# A nanobody against a Lachnospiraceae protein, mutation by mutation

The target is an N-terminal domain-containing protein from Lachnospiraceae.

Target sequence: MTNEQIIFNNRIDLMEKGILKGTGHTITVENEDGEKIQLEEPEQIHTYAGWKGLNRQVKRGEKSIATFMIWKHTTKKPKDKDEEPQESMFQTKAFWFTEAQTEAIAQ

Starting nanobody, numbered sequentially rather than by an antibody scheme: EVQLVESGGGLVQPGGSLTLSCAASGFTISDYSMAWYRQAPGKKRELVAFITRGGITNYMDSVKGRFTISRDNAKNSVYLQMNSLRAEDTAVYYCAARDGVFKVTSWGQGTLVTVSS

Predicted starting complex, target first:
């Protein structure tokens, strides 16, 4: 399961719990078996770093609305410079915020 | 052993009703989205109805207003109430557990529903 799928599944769960709002738009999602599922789109969430990449920062004192594991890539440096770099993946805990918890970064 | 066991299939006349049941064992459905699929002879298996962990439901267009999916986490069971049945609803019906909306993790063995005069 991709990070995008993990995040989307958690967004659905958070919306059902009333923690995350829906956008009011119906979207169609295709699963790994090619089936199409229609759902109300949950609002976006990002990590602190994710919001900074969108030119927004989490406001001081805000608490993450959710914590769940996602995959991270690493590339291990070769022991010998003639060896190819090794790629590995591991799960790490991430902390998630809504847009309402952020403010635009001054230009 | 993870198992999903469907029951309640049978022969019914057009306009009739059936309730399908799905009993899960070896895992707790409260952590999963659940779904009903069907496969008619010579056709691809299709998603009929889907219910999230928190109870949000979704239906294929042809069954909206006639079918109702529900879950009872305390009984570890999922149900499909089928009303106003039509000949085109004839199929083997499968219960499935899903890890969210994207991945089926377990399939049942199926229960046959025949809608015929």

All structures and effects on binding described here are computed, and none has been tested by experiment.

## Trial 1: Asn58Ser

Asn58Ser, in the binder's CDR2 loop, ranks worse than the starting design, which remains the running best. Asn58 lies against target Gln38 and hydrogen-bonds to its backbone. Serine is also polar, though shorter, but the model cannot place this variant reliably, so the cause of the drop is unclear.

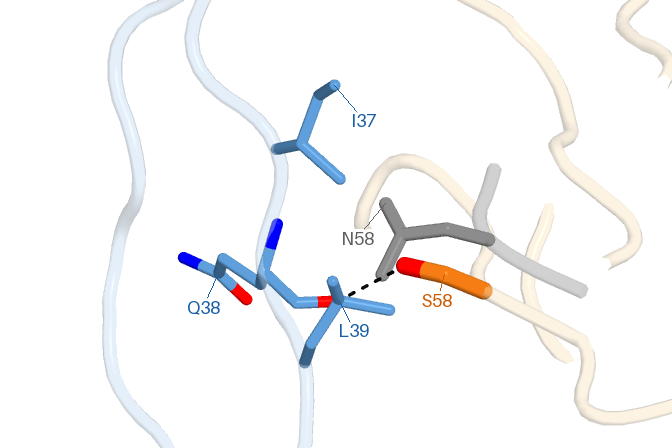
Asn58Ser beside target Ile37, Gln38 and Leu39, with the old side chain gray, the new one orange and target residues blue. Here and below, any dashes link polar atoms that lie close in one sampled model; some don't hold up in repeat predictions, and the text doesn't count them.

## Trial 2: Thr52Ile

Predicted affinity falls sharply with Thr52Ile in CDR2. Thr52 touches target Glu16 and forms a hydrogen bond with it, whereas the variant has no dependable bound structure. Isoleucine keeps threonine's branched shape but adds bulk and lacks the hydroxyl, which probably makes it a poor neighbor for a carboxylate.

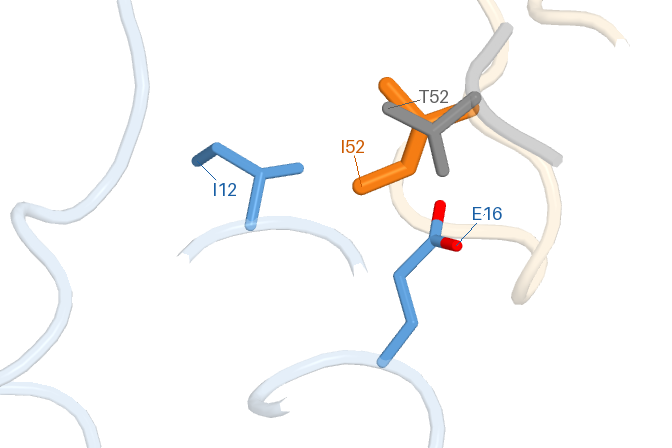
Thr52Ile with target Ile12 and Glu16.

## Trial 3: Phe102Ser

Phe102Ser, in CDR3, ranks far lower than the running best. Phe102 nestles against target Gln5, Phe8, Asn9, Val29 and Glu30, and its backbone hydrogen-bonds to that of target Glu32. The variant's placement is uncertain, but serine is presumably too small to span helix and strand as the ring does.

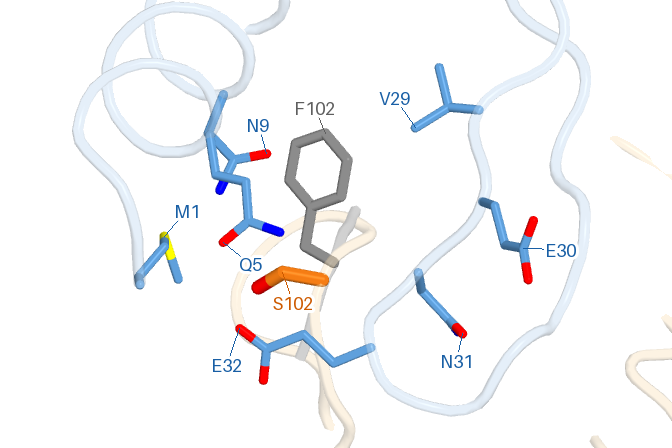
Phe102Ser, overlaid on the earlier design's pose, with target residues including Gln5, Asn9, Val29 and Glu32.

## Trial 4: Gly55Ser

With Gly55Ser in CDR2, the nanobody is much less likely to bind, by the model. Gly55 has no consistent contact with the target and the variant cannot be positioned with confidence, so contacts do not explain the result. Glycine allows backbone angles that other residues disfavor, and this loop may need them.

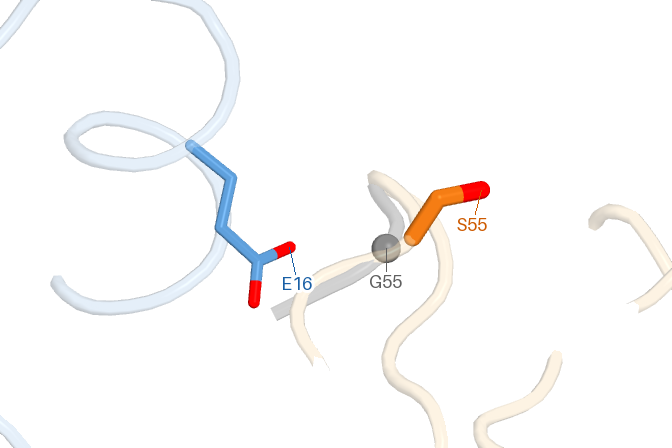
Gly55Ser near target Glu16.

## Trial 5: Phe50Ser

Phe50Ser is predicted to diminish binding greatly. In the running best, this CDR2 phenylalanine rests on target Ile37, pairing two nonpolar surfaces. No trustworthy complex emerges with serine, whose small polar side chain would probably leave the isoleucine poorly covered.

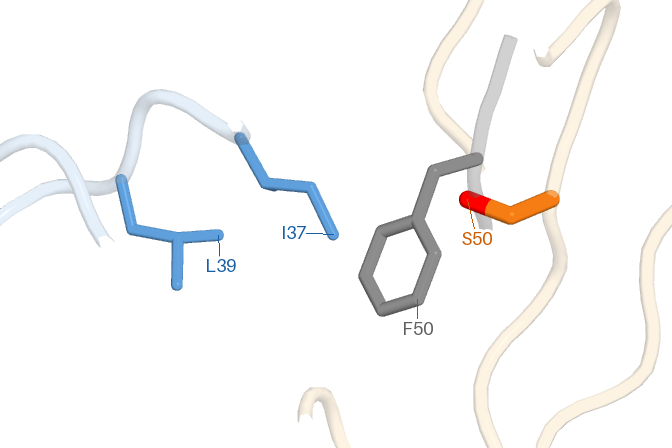
Phe50Ser with target Ile37 and Leu39.

## Trial 6: Val104Ala

The CDR3 mutation Val104Ala ranks far worse. Val104 only grazes target Asp33, too little to account for so large an effect, and the alanine variant's binding geometry is unresolved. One possibility is that valine's extra bulk helps hold CDR3 in shape.

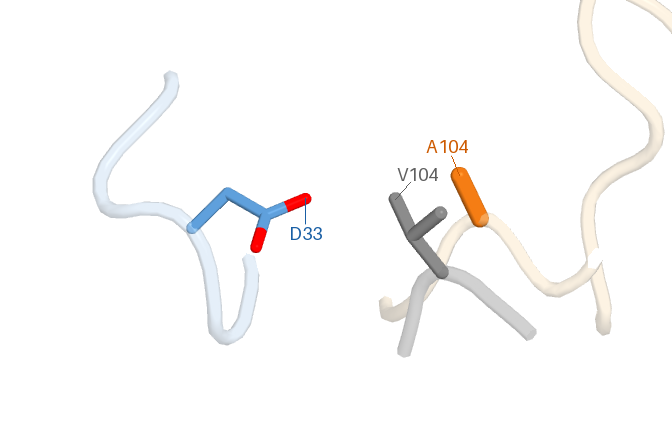
Val104Ala near target Asp33.

## Trial 7: Phe102Leu

Phe102Leu makes predicted affinity fall steeply. Leucine preserves the hydrophobic character of this CDR3 position, yet the model finds no convincing way to dock the variant. The patch around target Phe8 and Val29 may therefore need the size and flat face of a ring as well as a nonpolar surface.

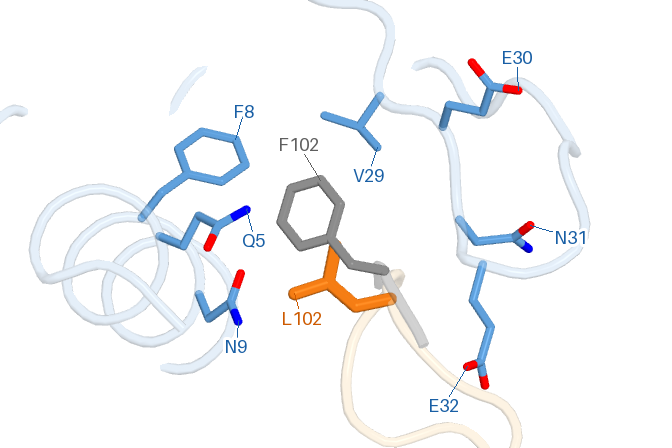
Phe102Leu among target residues including Gln5, Phe8, Asn9 and Val29.

## Trial 8: Phe102Asn

Phe102Asn ranks far lower than the running best. An amide could in principle hydrogen-bond with target Gln5 or Asn9, both of which the ring touches, but no reliable structure supports such a pairing. Polar target residues also offer surface for packing, and asparagine probably covers too little of it.

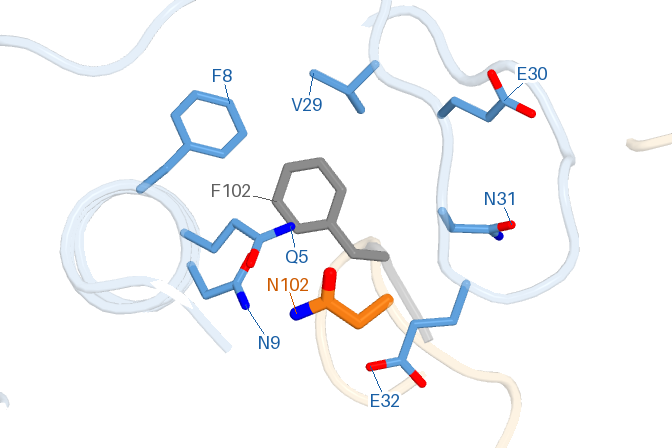
Phe102Asn with nearby target residues, including Gln5, Phe8, Asn9 and Val29.

## Trial 9: Thr52Asn

By the model, Thr52Asn leaves the nanobody much less likely to bind. Asparagine can donate a hydrogen bond, as Thr52 does to target Glu16, but its contacts here are uncertain. Taken with the isoleucine result, this suggests that the site needs both threonine's compact shape and its hydroxyl.

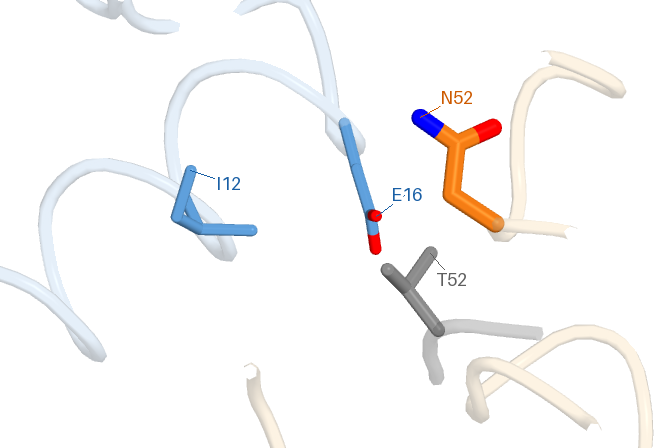
Thr52Asn beside target Ile12 and Glu16.

## Trial 10: Asn58Thr

Asn58Thr ranks far worse, so the starting design is still the running best. The variant is too uncertainly placed to tell whether threonine keeps asparagine's hydrogen bond to the backbone of target Gln38. Threonine branches close to its own backbone and may fit awkwardly against this target strand.

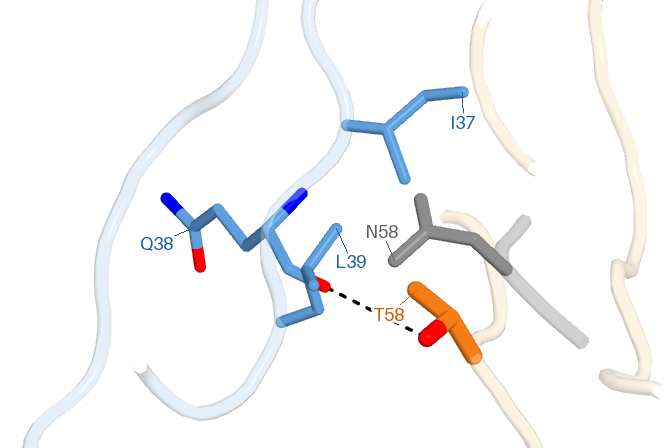
Asn58Thr alongside target Ile37, Gln38 and Leu39.

## Trial 11: Arg98Tyr

Arg98Tyr, in CDR3, is predicted to boost binding and joins the running best. Arg98 only brushes target Asn31, Glu35 and Ile37, whereas Tyr98 sits against Asn31 and hydrogen-bonds to it. A rigid ring with a polar tip may suit this spot better than a flexible charged chain that forms no salt bridge. The gain comes despite the loss of a backbone hydrogen bond from binder Asp99 to target Asn9.

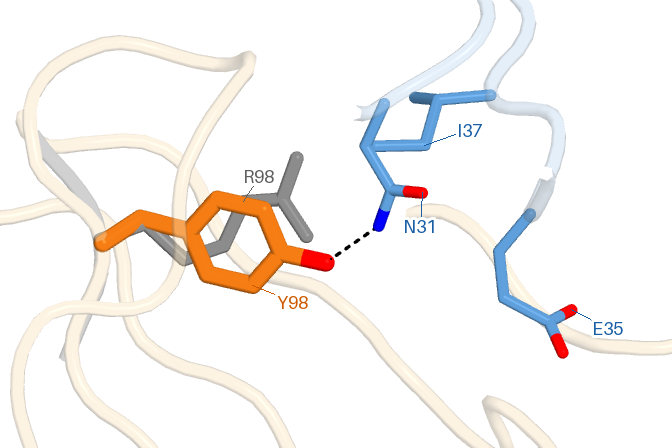
Arg98Tyr with target Asn31, Glu35 and Ile37.

## Trial 12: Phe50Ile

Phe50Ile ranks far lower than the running best, which now carries Tyr98. Isoleucine might seem a natural partner for target Ile37, which Phe50 covers, but the model settles on no credible complex. Since both serine and isoleucine fare badly, the broad aromatic ring is probably what matters.

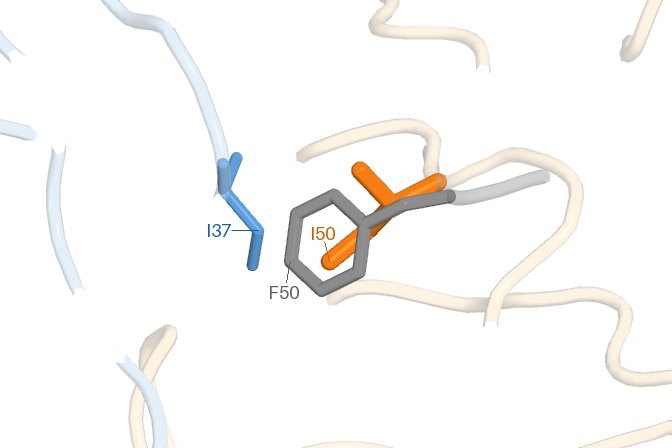
Phe50Ile next to target Ile37.

## Trial 13: Phe102Gln

With Phe102Gln, predicted affinity falls a long way. The ring in the running best contacts target Gln5, Phe8, Asn9 and Val29, while the variant's position is in doubt. Glutamine reaches farther than serine or asparagine, but extra length apparently substitutes for the ring no better than leucine's hydrophobicity does.

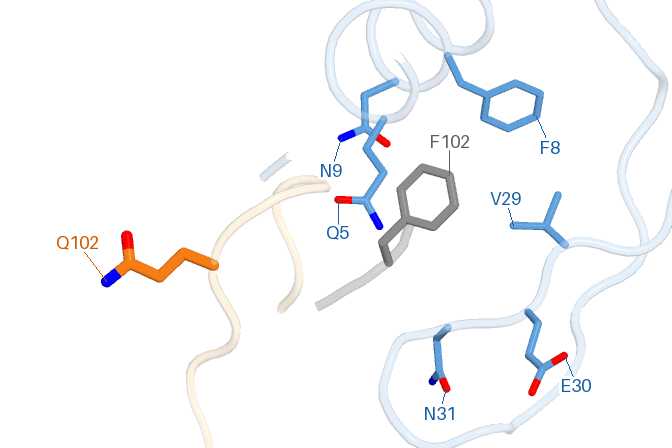
Phe102Gln, superimposed on the earlier design's pose, with target residues including Gln5, Phe8, Asn9 and Val29.

## Trial 14: Asn58Ser

Asn58Ser, now made alongside Tyr98, ranks better and is carried forward. Serine keeps asparagine's contact with target Gln38 and the hydrogen bond to its backbone, but gives up packing against target Ile37. Elsewhere, binder Tyr98 gains contact with Ile37, and framework Tyr37 switches its hydrogen bond from target Asn31 to Glu35, against which it also rests. Binder Thr52 stops packing against target Glu16.

The same mutation ranks worse in trial 1, and the two backgrounds differ only at binder position 98. The smaller side chain may let the interface settle in a way that pays off with tyrosine there. A mutation's value can depend on a residue in another loop.

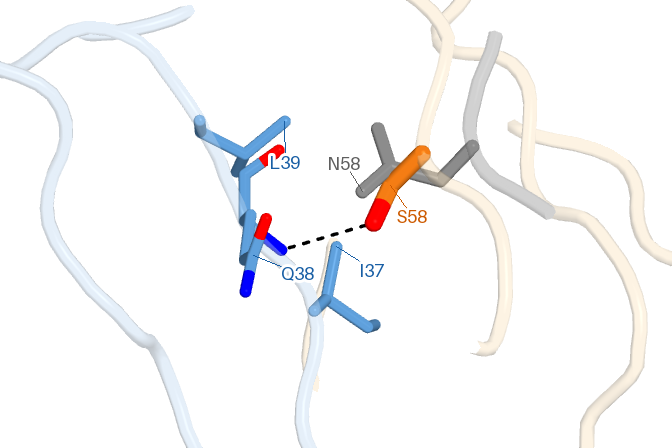
Asn58Ser in the Tyr98 design, with target Ile37, Gln38 and Leu39.

## Trial 15: Ile56Gln

Predicted affinity rises with Ile56Gln in CDR2, and the running best takes on this mutation. Ile56 simply leans on target Glu16. Gln56 hydrogen-bonds to both Glu16 and the backbone of target Glu40 while lying against target Leu39, and binder Ser58 picks up contact with target Ile37. The benefit probably comes from the amide, which can donate and accept hydrogen bonds and so links a target helix to a strand.

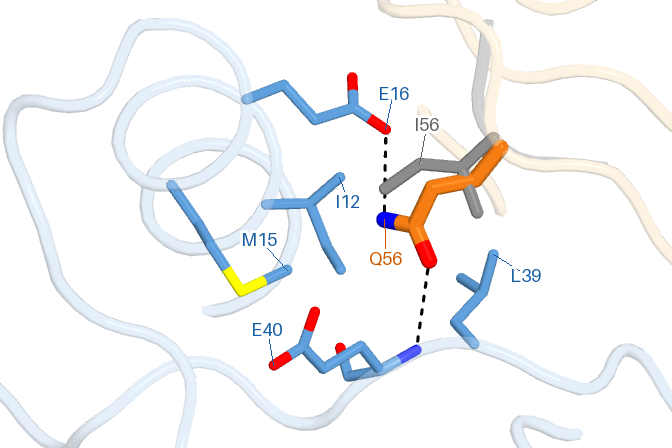
Ile56Gln among target Ile12, Met15, Glu16, Leu39 and Glu40.

## Trial 16: Thr57Ala

Thr57Ala, in CDR2, ranks about the same and is not kept. Threonine and alanine each make only glancing contact with target Gln38. Although it sits between two interface residues, this side chain seems to contribute little.

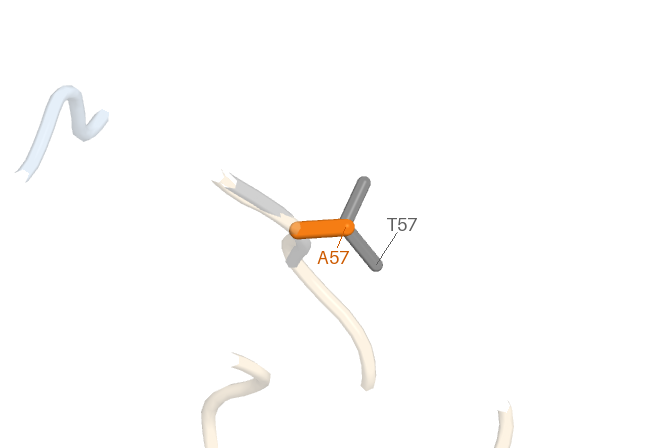
Thr57Ala, with no target residue close enough to be drawn.

## Trial 17: Ile29Phe

Ile29Phe, in CDR1, leaves predicted affinity essentially unchanged, and the running best keeps isoleucine. Neither side chain touches the target consistently, which likely explains why one hydrophobic residue can stand in for the other.

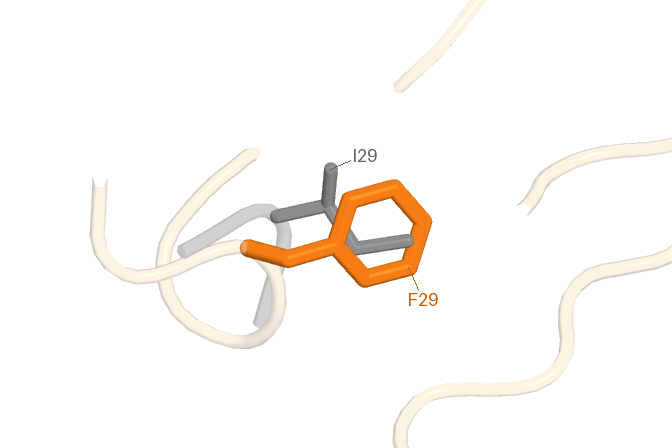
Ile29Phe, with no target residue within drawing distance.

## Trial 18: Gly100Asn

Gly100Asn, in CDR3, is predicted to diminish binding severely. Glycine hardly meets target Asn9, while asparagine presses against both Asn9 and target Met1. However, binder Val101 loses its hydrophobic contact with target Leu39. Binder Arg53 also moves away from the like charge of target Lys17, but any relief is evidently insufficient. The added side chain may displace the loop, so new contacts need not mean a better fit.

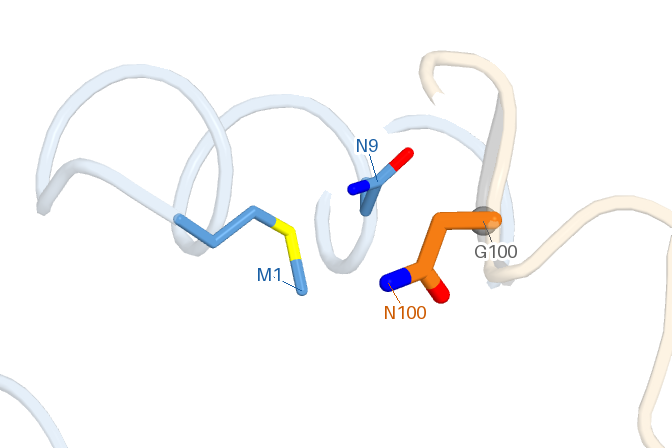
Gly100Asn with target Met1 and Asn9.

## Trial 19: Gly54Ser

The CDR2 mutation Gly54Ser ranks lower and is set aside. The backbone of Gly54 hydrogen-bonds to target Glu16, whereas serine merely rests against that residue, and binder Gln56 loses its own bond to Glu16. In return, binder Thr52 packs against Glu16 and framework Leu47 gains a backbone hydrogen bond to target Glu35. These gains apparently do not offset the disrupted bonding around Glu16.

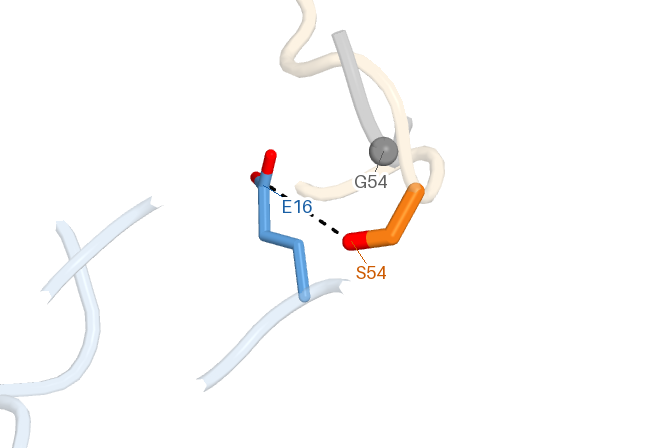
Gly54Ser beside target Glu16.

## The final design

The best design overall comes from trial 15 and carries Ile56Gln, Asn58Ser and Arg98Tyr. It ranks far higher than the start, and its interface is modeled with confidence.

Final sequence: EVQLVESGGGLVQPGGSLTLSCAASGFTISDYSMAWYRQAPGKKRELVAFITRGGQTSYMDSVKGRFTISRDNAKNSVYLQMNSLRAEDTAVYYCAAYDGVFKVTSWGQGTLVTVSS

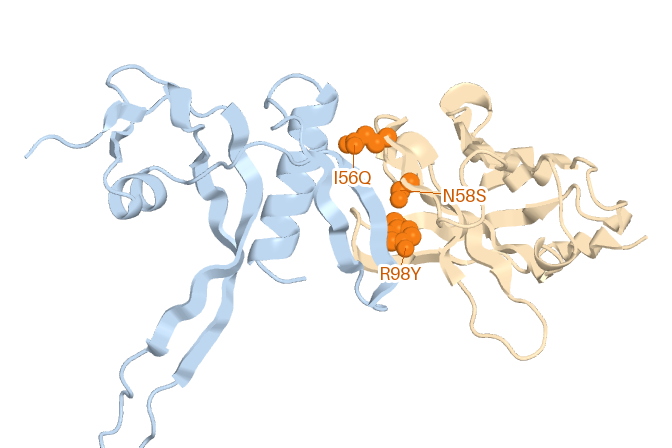
The whole final complex, with the target pale blue, the binder pale orange and the side chains from Ile56Gln, Asn58Ser and Arg98Tyr as orange spheres.

## What this target wants from a binder

The predictions favor aromatic rings at two binder positions: Phe102 against target Gln5, Phe8, Asn9 and Val29, and Phe50 against target Ile37. Every replacement tried at either ranks far worse, although no other aromatic residue is tested. Binder Tyr98 is preferred to arginine, hydrogen-bonding to target Asn31 and helping to cover Ile37.

Around target Glu16, the model favors well-placed hydrogen-bond donors, supplied by binder Thr52, Gln56 and the backbone of Gly54. Binder position 58 needs a small polar partner for the backbone of target Gln38, with serine preferred once Tyr98 is present.

Other modeled contacts are never probed by mutation. Binder Arg53 forms a salt bridge with target Asp13, binder Val101 covers target Phe8 and Leu39, and binder Lys103 touches target Glu32. Framework Tyr37 and Leu47 both meet target Glu35.

The predictions argue against trading Phe50 or Phe102 for aliphatic or polar residues, enlarging Thr52, or putting threonine at binder position 58. They also discourage adding side chains at binder Gly54, Gly55 and Gly100 or trimming Val104, since even residues with little target contact may shape the loops that carry the interface.